# Antibody Fv variants against reactive intermediate/imine deaminase

Target, reactive intermediate/imine deaminase: MSRKIVQSEQMPKPVGHYSHAIISNGFVFTSGQLPIVPKSGKIEASDFGGQLRQVLDNLKTVLEASGSDLSKIVKVTVFLIDLNKFTMLNQVFTEYFPKEPAARSAIQVSRLPLGSLVEIEAVATLEN

Starting Fv, numbered sequentially along each chain: VH: EVKLVESGGGLVKPGGSLKLSCAASGFTIGYSITSWVRQTPEKRLEWVVSIDNEAFITYLDSVKGRFTVSRDNARNILYLQMTSLRSEDTAMYFCARLSFGAGKDGEQTMVWGAGTSVTVSS VL: DVLMTQTPLSLPVSLGDQASISCRSSQTLTEGGDYNYLDWFLQKPGQSPKLLIYKGSKRASGVPDRFSGSGSGTDFTLKISRVEAEDLGVYYCFQTVNDPFTFGGGTKLEIK

In silico complex, binder last:
């Protein structure tokens, strides 16, 4: 069994007892990424669009530290407070995933850690 | 060229039903945000329902439970099944396609059909 | 739902005049610092609406430069620098910041 914990100075510090990403069997499994700005350790954007972009930037950082990237995501799961932001979610996803998007789930939830408006987790491949 | 052609409108009594169709060409309906937008006799525009490439559907509150959007991706047709019609549903019904370009500066387009008229009257 | 209020409801002009139409929303249409989720449409008599301005200020393809959009937050403005006969019709603002999308009540641009 090969299971590797991904660590990098470029990632925000975890807010609890978990790893940002685990590599196993040619895949990267990320934890849910929060809209934390890595340098400050705080959520700085106050609106959904700003938090979403920060979450996607953090996801990009985690995947690149894992030897992958956004284009290699096979599954992404989006947790958001307000599903009325779904079209904005898609607009921003077109920016970050301009080619063949991954399989996606988007789910409205009651609350997210630190009062976040959005949280995203992903599974990505390590291949070419 | 993106084109949308609506049909199926008509006169119906309150409580009745109609099914609207929107034949799309120049794009693949299953990969787009498509919608029904209505214009009341007072010239107000209301976004009635949208369905996106992931079949996420958002309805105007006043039509929830009475209207159902669907699509036939093979024939490239968007539908609106209307039931329990009320006089306030009287409007010109447009089919529309909304497209966002990639990135902050990506070109946005919205193309409308010519509309099909629905009149709900005794 | 996001409420959209347009003023004026009717705007009589002479050809060649400048026209200004206001759109105010019940919540900010600006997110991510500078992304404006506000569009403007023109519906000419007997036609379906057509997109004029998107993202608050960007002209759609084929729209003359006499049309300009400005604003942020909850207050947006459409200006026509020199009104021409083909500009007559009803103008609508439209928000895509939240589902369901909503339109303003319309502004009829007409000749005095």
């Amino acid at each position: 069994m090969s299971r590797k914990i991904v660590q990098s100075e470029q990632m925000p510090k975890p807010v609890g007892h978990y790893s940002h990403a685990i590599i196993s069997n040619g895949f990267v499994f990320t934890s849910g990424q929060l809209p934390i700005v890595p340098k400050s350790g705080k959520i700085e954007a106050s609106d959904f669009g700003g938090q979403l972009r920060q979450v996607l930037d953090n996801l990009k950082t985690v995947l690149e530290a894992s030897g992958s990237d956004l284009s290699k995501i096979v599954k992404v799961t989006v947790f958001l407070i307000d599903l009325n932001k779904f079209t904005m979610l898609n607009q921003v996803f077109t920016e970050y995933f301009p080619k063949e998007p991954a399989a996606r789930s988007a789910i409205q939830v009651s609350r997210l850690p630190l009062g976040s408006l959005v949280e995203i987790e992903a599974v990505a491949t390590l291949e070419n | 060229e993106v084109k949308l052609v609506e049909s199926g409108g008509g006169l119906v009594k309150p409580g009745g039903s109609l099914k609207l169709s929107c034949a799309a060409s120049g794009f693949t309906i299953g990969y787009s945000i498509t919608s029904w937008v209505r214009q009341t006799p007072e010239k107000r525009l209301e976004w009635v329902v949208s369905i996106d490439n992931e079949a996420f559907i958002t309805y105007l509150d006043s039509v929830k439970g009475r209207f159902t959007v669907s699509r036939d991706n093979a024939r490239n047709i968007l539908y609106l099944q209307m039931t329990s019609l009320r006089s306030e549903d009287t409007a010109m019904y447009f089919c529309a396609r909304l497209s966002f370009g990639a990135g902050k500066d990506g070109e946005q387009t919205m193309v409308w059909g010519a509309g099909t008229s629905v009149t709900v009257s005794s | 739902d996001v409420l959209m209020t347009q003023t004026p409801l009717s705007l009589p002009v002479s050809l060649g005049d400048q026209a200004s139409i206001s759109c105010r929303s019940s919540q900010t249409l600006t997110e991510g610092g500078d992304y404006n989720y506000l569009d403007w449409f023109l519906q000419k008599p007997g036609q379906s609406p057509k997109l004029l301005i998107y993202k608050g200020s960007k002209r759609a393809s084929g729209v003359p430069d006499r049309f300009s959009g400005s604003g942020s937050g909850t207050d947006f403005t459409l200006k026509i620098s020199r009104v021409e006969a083909e500009d007559l019709g009803v103008y609508y603002c439209f928000q895509t910041v939240n589902d369901p999308f909503t339109f303003g009540g319309g502004t009829k641009l007409e000749i005095k």

All structures and binding effects described here are computed predictions, not measurements.

## Variant 1

Heavy-chain F56Y/K104I with light-chain G32S/Y37F is predicted to bind far worse than the starting design, which remains the baseline. There, heavy-chain Phe56 rests against target Leu83 and Phe86, while heavy-chain Lys104 grazes target Glu95. Light-chain Gly32 hydrogen-bonds through its backbone to target Asp47, and light-chain Tyr37 meets target Met88 and Gln91. The variant cannot be placed reliably, so the cause is unclear.

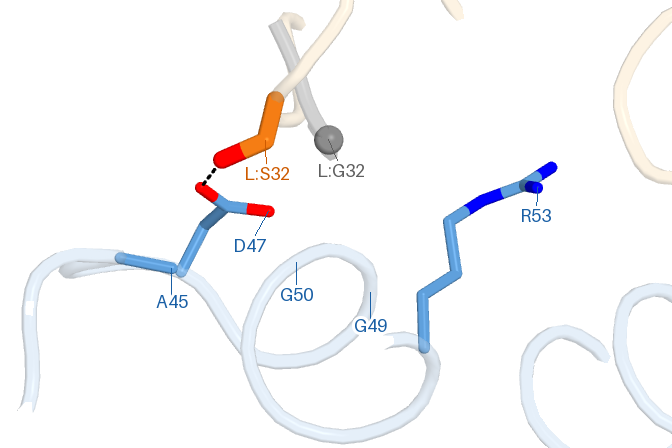
Light-chain G32S near target Asp47, Gly49 and Arg53, with old side chains gray, new ones orange and target residues blue. In every panel, a dashed line is a polar contact in that particular model; the description keeps to bonds found in a majority of the models.

## Variant 2

Light-chain G32M/V97Q is predicted to impair binding. In the baseline, Val97 of CDR-L3 touches target Met88 and makes a backbone hydrogen bond to target Lys85. Glutamine may suit that greasy methionine less well, and replacing Gly32 may restrict CDR-L1, but no dependable model supports either idea.

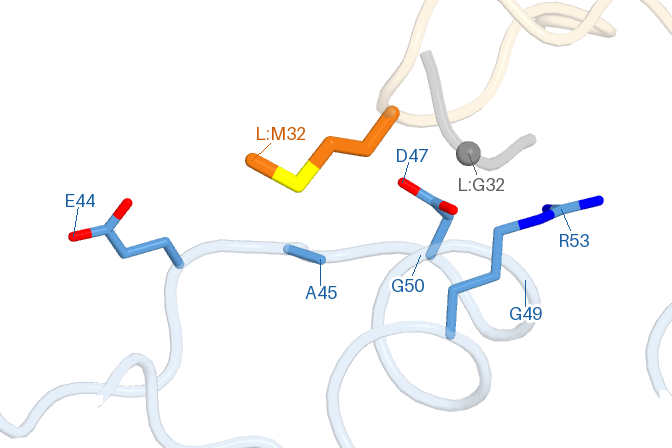
Light-chain G32M near target Asp47, Gly49 and Arg53.

## Variant 3

Heavy-chain F100S with light-chain N98W/D99W/F101Y is predicted to bind worse. Baseline heavy-chain Phe100 covers target Thr87 and Gln91. Light-chain Asn98 hydrogen-bonds to target Lys85, Asp99 to target Asn84 and Thr87, and Phe101 leans on that same threonine. Adjacent tryptophans could crowd this polar patch, although the variant's placement is uncertain.

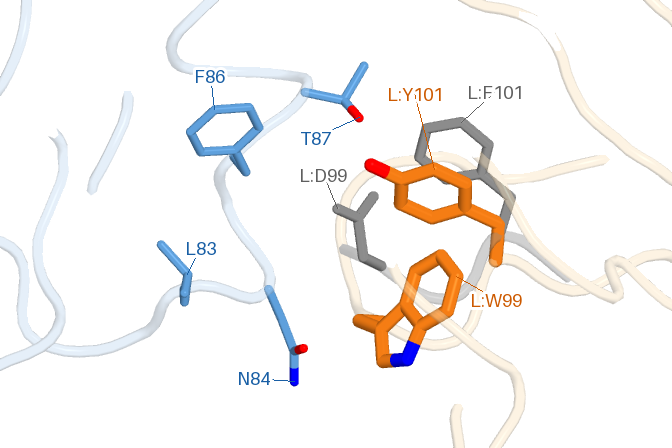
Light-chain D99W/F101Y laid onto the baseline pose, near target Asn84 and Thr87.

## Variant 4

With light-chain G32K/Y35Q, the Fv is predicted to bind far worse. Baseline Tyr35 lies against target Arg53 and hydrogen-bonds to it. Glutamine lacks the ring, and lysine at position 32 brings positive charge near that arginine. Either might hurt, but no reliable complex emerges.

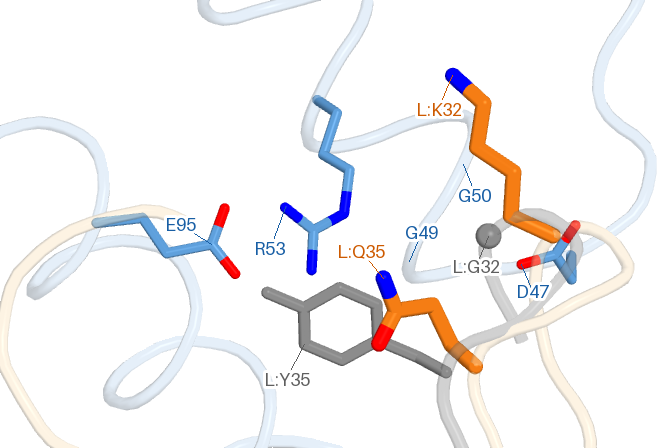
Light-chain G32K/Y35Q near target Asp47, Arg53 and Glu95.

## Variant 5

Light-chain N98Q/D99Y is predicted to impair binding. Both substitutions enlarge the CDR-L3 residues that face target Asn84 and Lys85. Tyrosine also removes the carboxylate that hydrogen-bonds to target Thr87. The new contacts cannot be modelled with confidence.

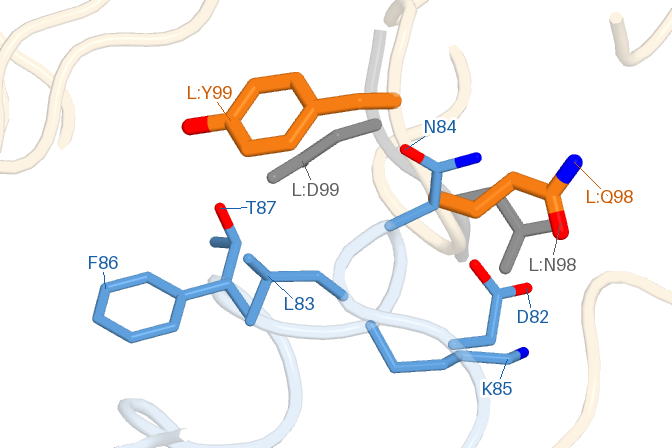
Light-chain N98Q/D99Y laid onto the baseline pose, near target Asn84, Lys85 and Thr87.

## Variant 6

Light-chain N98Q/D99T is predicted to improve binding and becomes the baseline. Gln98 gives up the hydrogen bond to target Lys85 but lies against both Asn84 and Lys85. Thr99 keeps the main-chain link to target Asn84 and trades the Thr87 bond for further hydrogen bonding with Asn84. Light-chain Tyr35 and Tyr37 gain hydrogen bonds to target Gln91, while Tyr35 loses its bond to target Arg53.

Only position 99 differs from variant 5, so threonine is favored over tyrosine, probably because its compact side chain holds a hydroxyl close to the target loop.

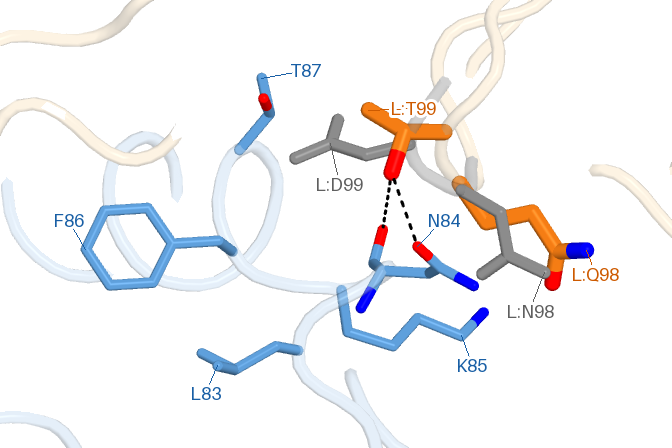
Light-chain N98Q/D99T near target Asn84, Lys85 and Thr87.

## Variant 7

Heavy-chain D52L with light-chain E31Y/G32H/Y35R is predicted to bind far worse. Baseline light-chain Glu31 sits close to the like-charged target Asp47, but it also forms a salt bridge with target Lys85 and a hydrogen bond to the backbone of target Gly49. Tyrosine cannot keep the salt bridge, and light-chain Arg35 could repel target Arg53. Heavy-chain Asp52 touches target Phe86. With no trustworthy pose, the effects cannot be separated.

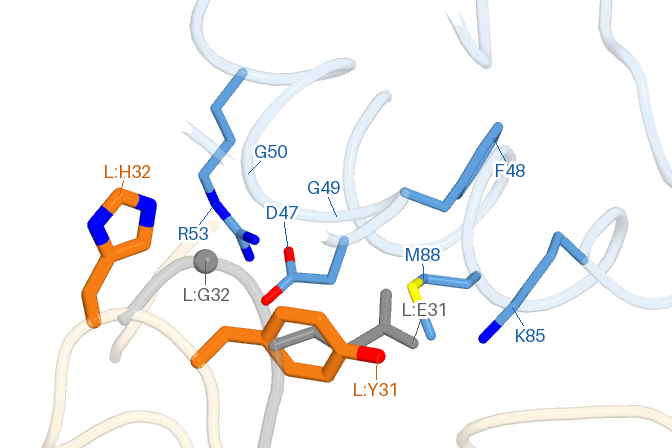
Light-chain E31Y/G32H laid onto the baseline pose, near target Asp47, Gly49 and Lys85.

## Variant 8

Heavy-chain D52E/T109Q is predicted to impair binding greatly. The first substitution lengthens the acid beside target Phe86, and the second changes a CDR-H3 residue with no consistent target contact. The variant has no well-defined placement, and the baseline contacts do not explain the loss.

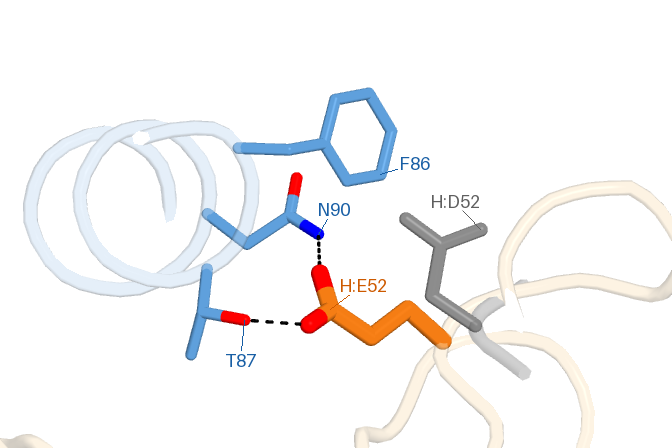
Heavy-chain D52E near target Phe86, Thr87 and Asn90.

## Variant 9

Combining heavy-chain I33R and light-chain E31I gives an Fv predicted to bind far worse. Heavy-chain Ile33 only brushes target Thr87, and a long, charged arginine may fit poorly there. Light-chain Ile31 can supply neither the salt bridge to target Lys85 nor the side-chain hydrogen bond to Gly49. The complex is too uncertain to show which matters.

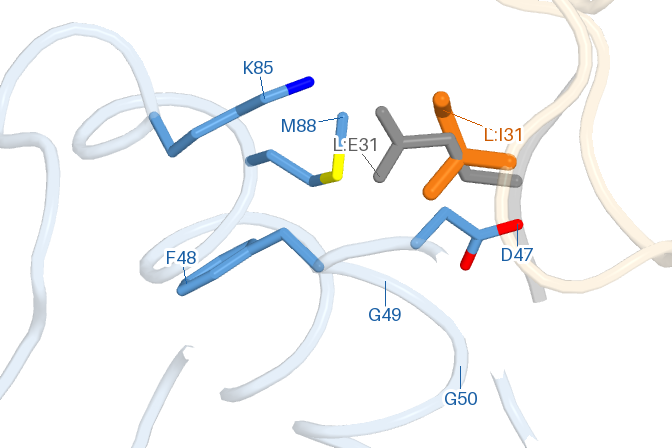
Light-chain E31I laid onto the baseline pose, near target Asp47, Gly49 and Lys85.

## Variant 10

Heavy-chain N53M/G103S with light-chain E31S/G32Y is predicted to bind far worse. Baseline heavy-chain Asn53 just reaches target Asn90, and heavy-chain Gly103 shares a main-chain hydrogen bond with target Thr94. The variant removes the light-chain Glu31 charge and replaces glycines whose backbones bond to the target. Lost loop flexibility is plausible, but the model is inconclusive.

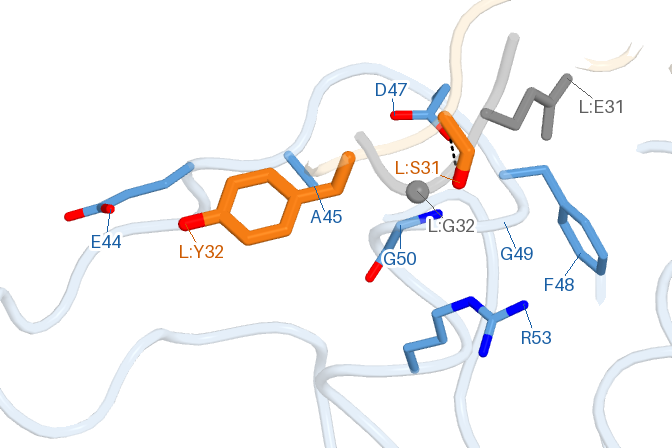
Light-chain E31S/G32Y near target Asp47, Gly49 and Arg53.

## Variant 11

Heavy-chain D52E/E54D is predicted to bind better and is carried forward. Glu52 stays against target Phe86 and now hydrogen-bonds to target Thr87 and Asn90, presumably thanks to its longer reach. The shorter Asp54 keeps both the Phe86 contact and the salt bridge with target Arg104. D52E also appears in variant 8, so its value seems to depend on the accompanying substitution.

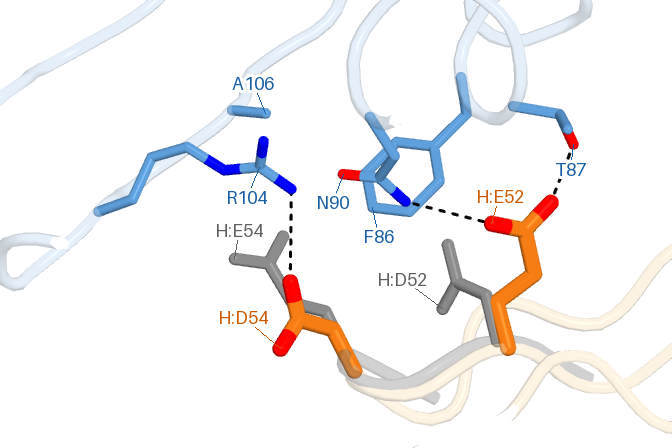
Heavy-chain D52E/E54D near target Phe86, Thr87, Asn90 and Arg104.

## Variant 12

Heavy-chain I29R/A55G/T58S/F100L is predicted to improve binding, giving a new baseline. Positions 29, 55 and 58 make no lasting target contact before or after. Leu100 stays on target Gln91 but leaves Thr87, and heavy-chain Tyr31 settles against target Asn90, Gln91 and Thr94.

Heavy-chain Gly103 loses some hydrogen bonding to target Thr94, heavy-chain Lys104 leaves target Glu95, and light-chain Tyr35 leaves target Gln91. The gain may come from the loops repacking on this helix, though no single substitution can be credited.

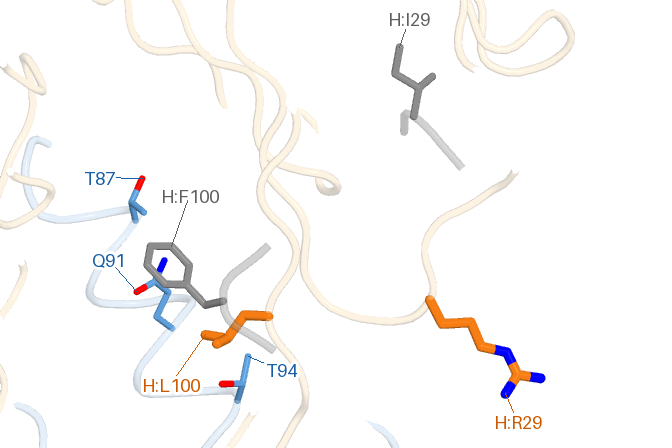
Heavy-chain F100L/I29R with target Thr87, Gln91 and Thr94.

## Variant 13

Light-chain Y37F/T99F is predicted to bind far worse. Phe37 still touches target Met88. Phe99 keeps its packing and main-chain bond with target Asn84 but loses the side-chain hydrogen bond. Heavy-chain Tyr31 withdraws from target Gln91 and Thr94, and heavy-chain Glu52 loses its bond to target Thr87. Light-chain Tyr35 gains contacts with target Gln91 and Glu95, which apparently do not compensate.

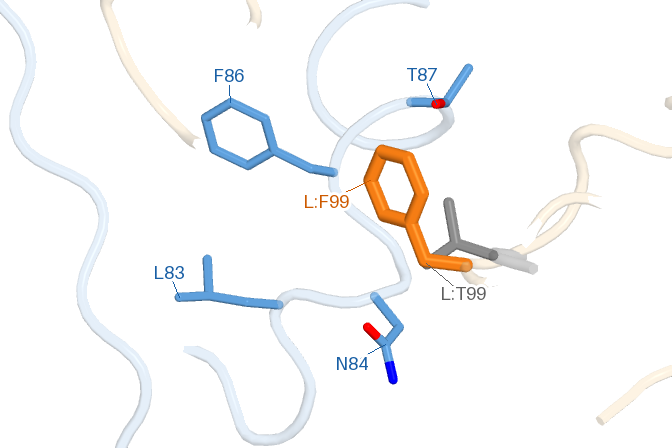
Light-chain T99F near target Leu83, Asn84 and Thr87.

## Variant 14

Heavy-chain F56Q with light-chain E31L/V97A/T99S is predicted to impair binding severely. Heavy-chain Gln56 puts a polar group where a ring met target Leu83 and Phe86. In the light chain, Leu31 cannot pair with target Lys85, while Ala97 and Ser99 offer less surface to target Met88 and Asn84. These are only possible causes, since no convincing complex is obtained.

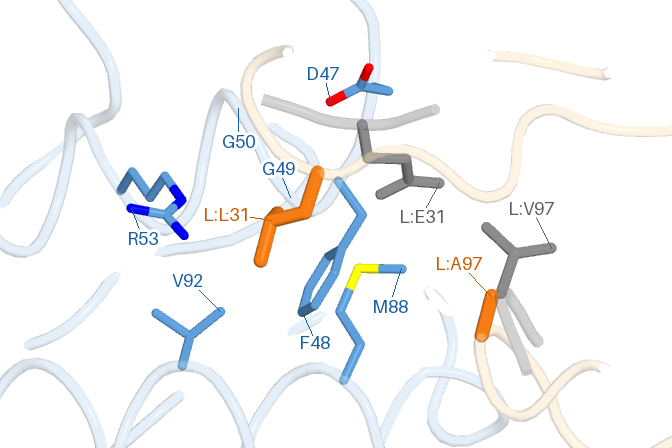
Light-chain E31L/V97A near target Asp47, Gly49 and Met88.

## Variant 15

With heavy-chain I33L/G103D and light-chain E31F/Y35F, the Fv is predicted to bind far worse. The heavy-chain substitutions alter a marginal contact with target Thr87 and the glycine bonded to target Thr94. Light-chain Phe35 retains a ring that could meet target Arg53, but Phe31 lacks the charge for target Lys85. How the variant would sit is unresolved.

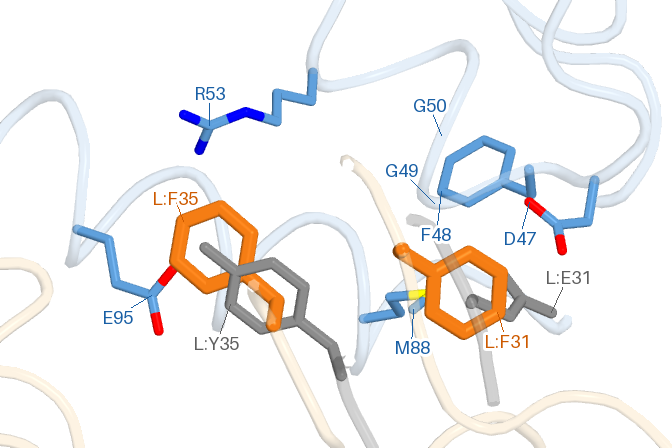
Light-chain E31F/Y35F near target Asp47, Arg53 and Met88.

## Variant 16

Light-chain Y37R/T99S is predicted to bind worse, so the baseline stands. Arg37 still touches target Met88 and adds a hydrogen bond to target Gln91, but its positive charge lies near target Arg53, which light-chain Tyr35 no longer covers. Ser99 keeps the hydrogen bonds to target Asn84 but loses the packing. Repulsion and lost packing may outweigh the new bonds, including one from light-chain Gln98 to target Lys85.

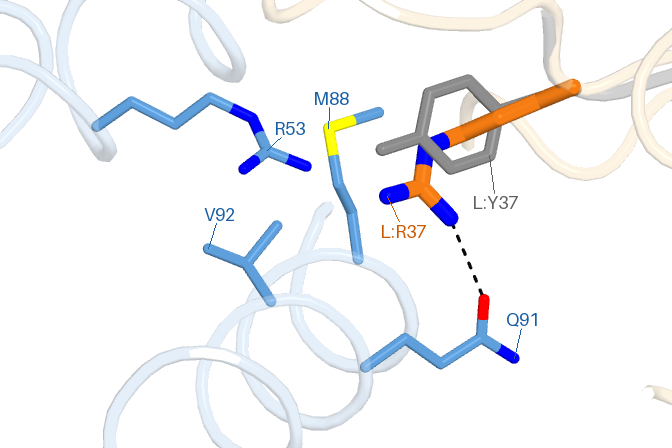
Light-chain Y37R near target Arg53, Met88 and Gln91.

## Final design

Variant 12 is the best overall. It carries heavy-chain I29R/D52E/E54D/A55G/T58S/F100L and light-chain N98Q/D99T, has a confidently modelled interface, and is predicted to bind far better than the starting design.

Final sequence: VH: EVKLVESGGGLVKPGGSLKLSCAASGFTRGYSITSWVRQTPEKRLEWVVSIENDGFISYLDSVKGRFTVSRDNARNILYLQMTSLRSEDTAMYFCARLSLGAGKDGEQTMVWGAGTSVTVSS VL: DVLMTQTPLSLPVSLGDQASISCRSSQTLTEGGDYNYLDWFLQKPGQSPKLLIYKGSKRASGVPDRFSGSGSGTDFTLKISRVEAEDLGVYYCFQTVQTPFTFGGGTKLEIK

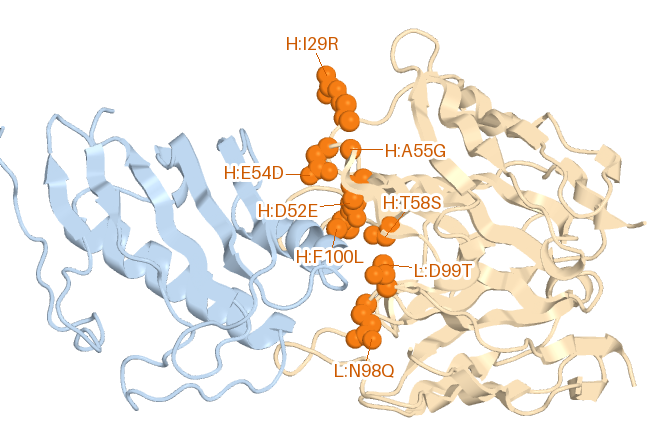
The final complex, with the target pale blue, the binder pale orange and side chains that differ from the start as orange spheres.

## What the target wants

The predictions favor a binder centred on the target's loop and helix from Leu83 to Thr94. In the heavy chain, that means an aromatic Phe56 on target Leu83 and Phe86, a long acid at 52 reaching target Thr87 and Asn90, and a short acid at 54 paired with target Arg104. Heavy-chain Tyr31 and Leu100 pack along the helix, and Gly103 bonds to its backbone.

In the light chain, the predictions favor a small polar residue at 99, with threonine both hydrogen-bonding to and packing against target Asn84. Gln98 lies beside it, Val97 and Tyr37 cover target Met88, Phe101 meets target Thr87, and Tyr35 rests on target Arg53. Light-chain Glu31 pairs with target Lys85 despite the nearby Asp47, which bonds to the backbone of light-chain Gly32.

The predictions disfavor aromatics at light-chain 99, added positive charge near target Arg53, and replacement of light-chain Glu31, light-chain Gly32 or heavy-chain Gly103. These changes all come with other substitutions, so apart from the direct comparison of tyrosine with threonine at 99, their individual costs are inferred.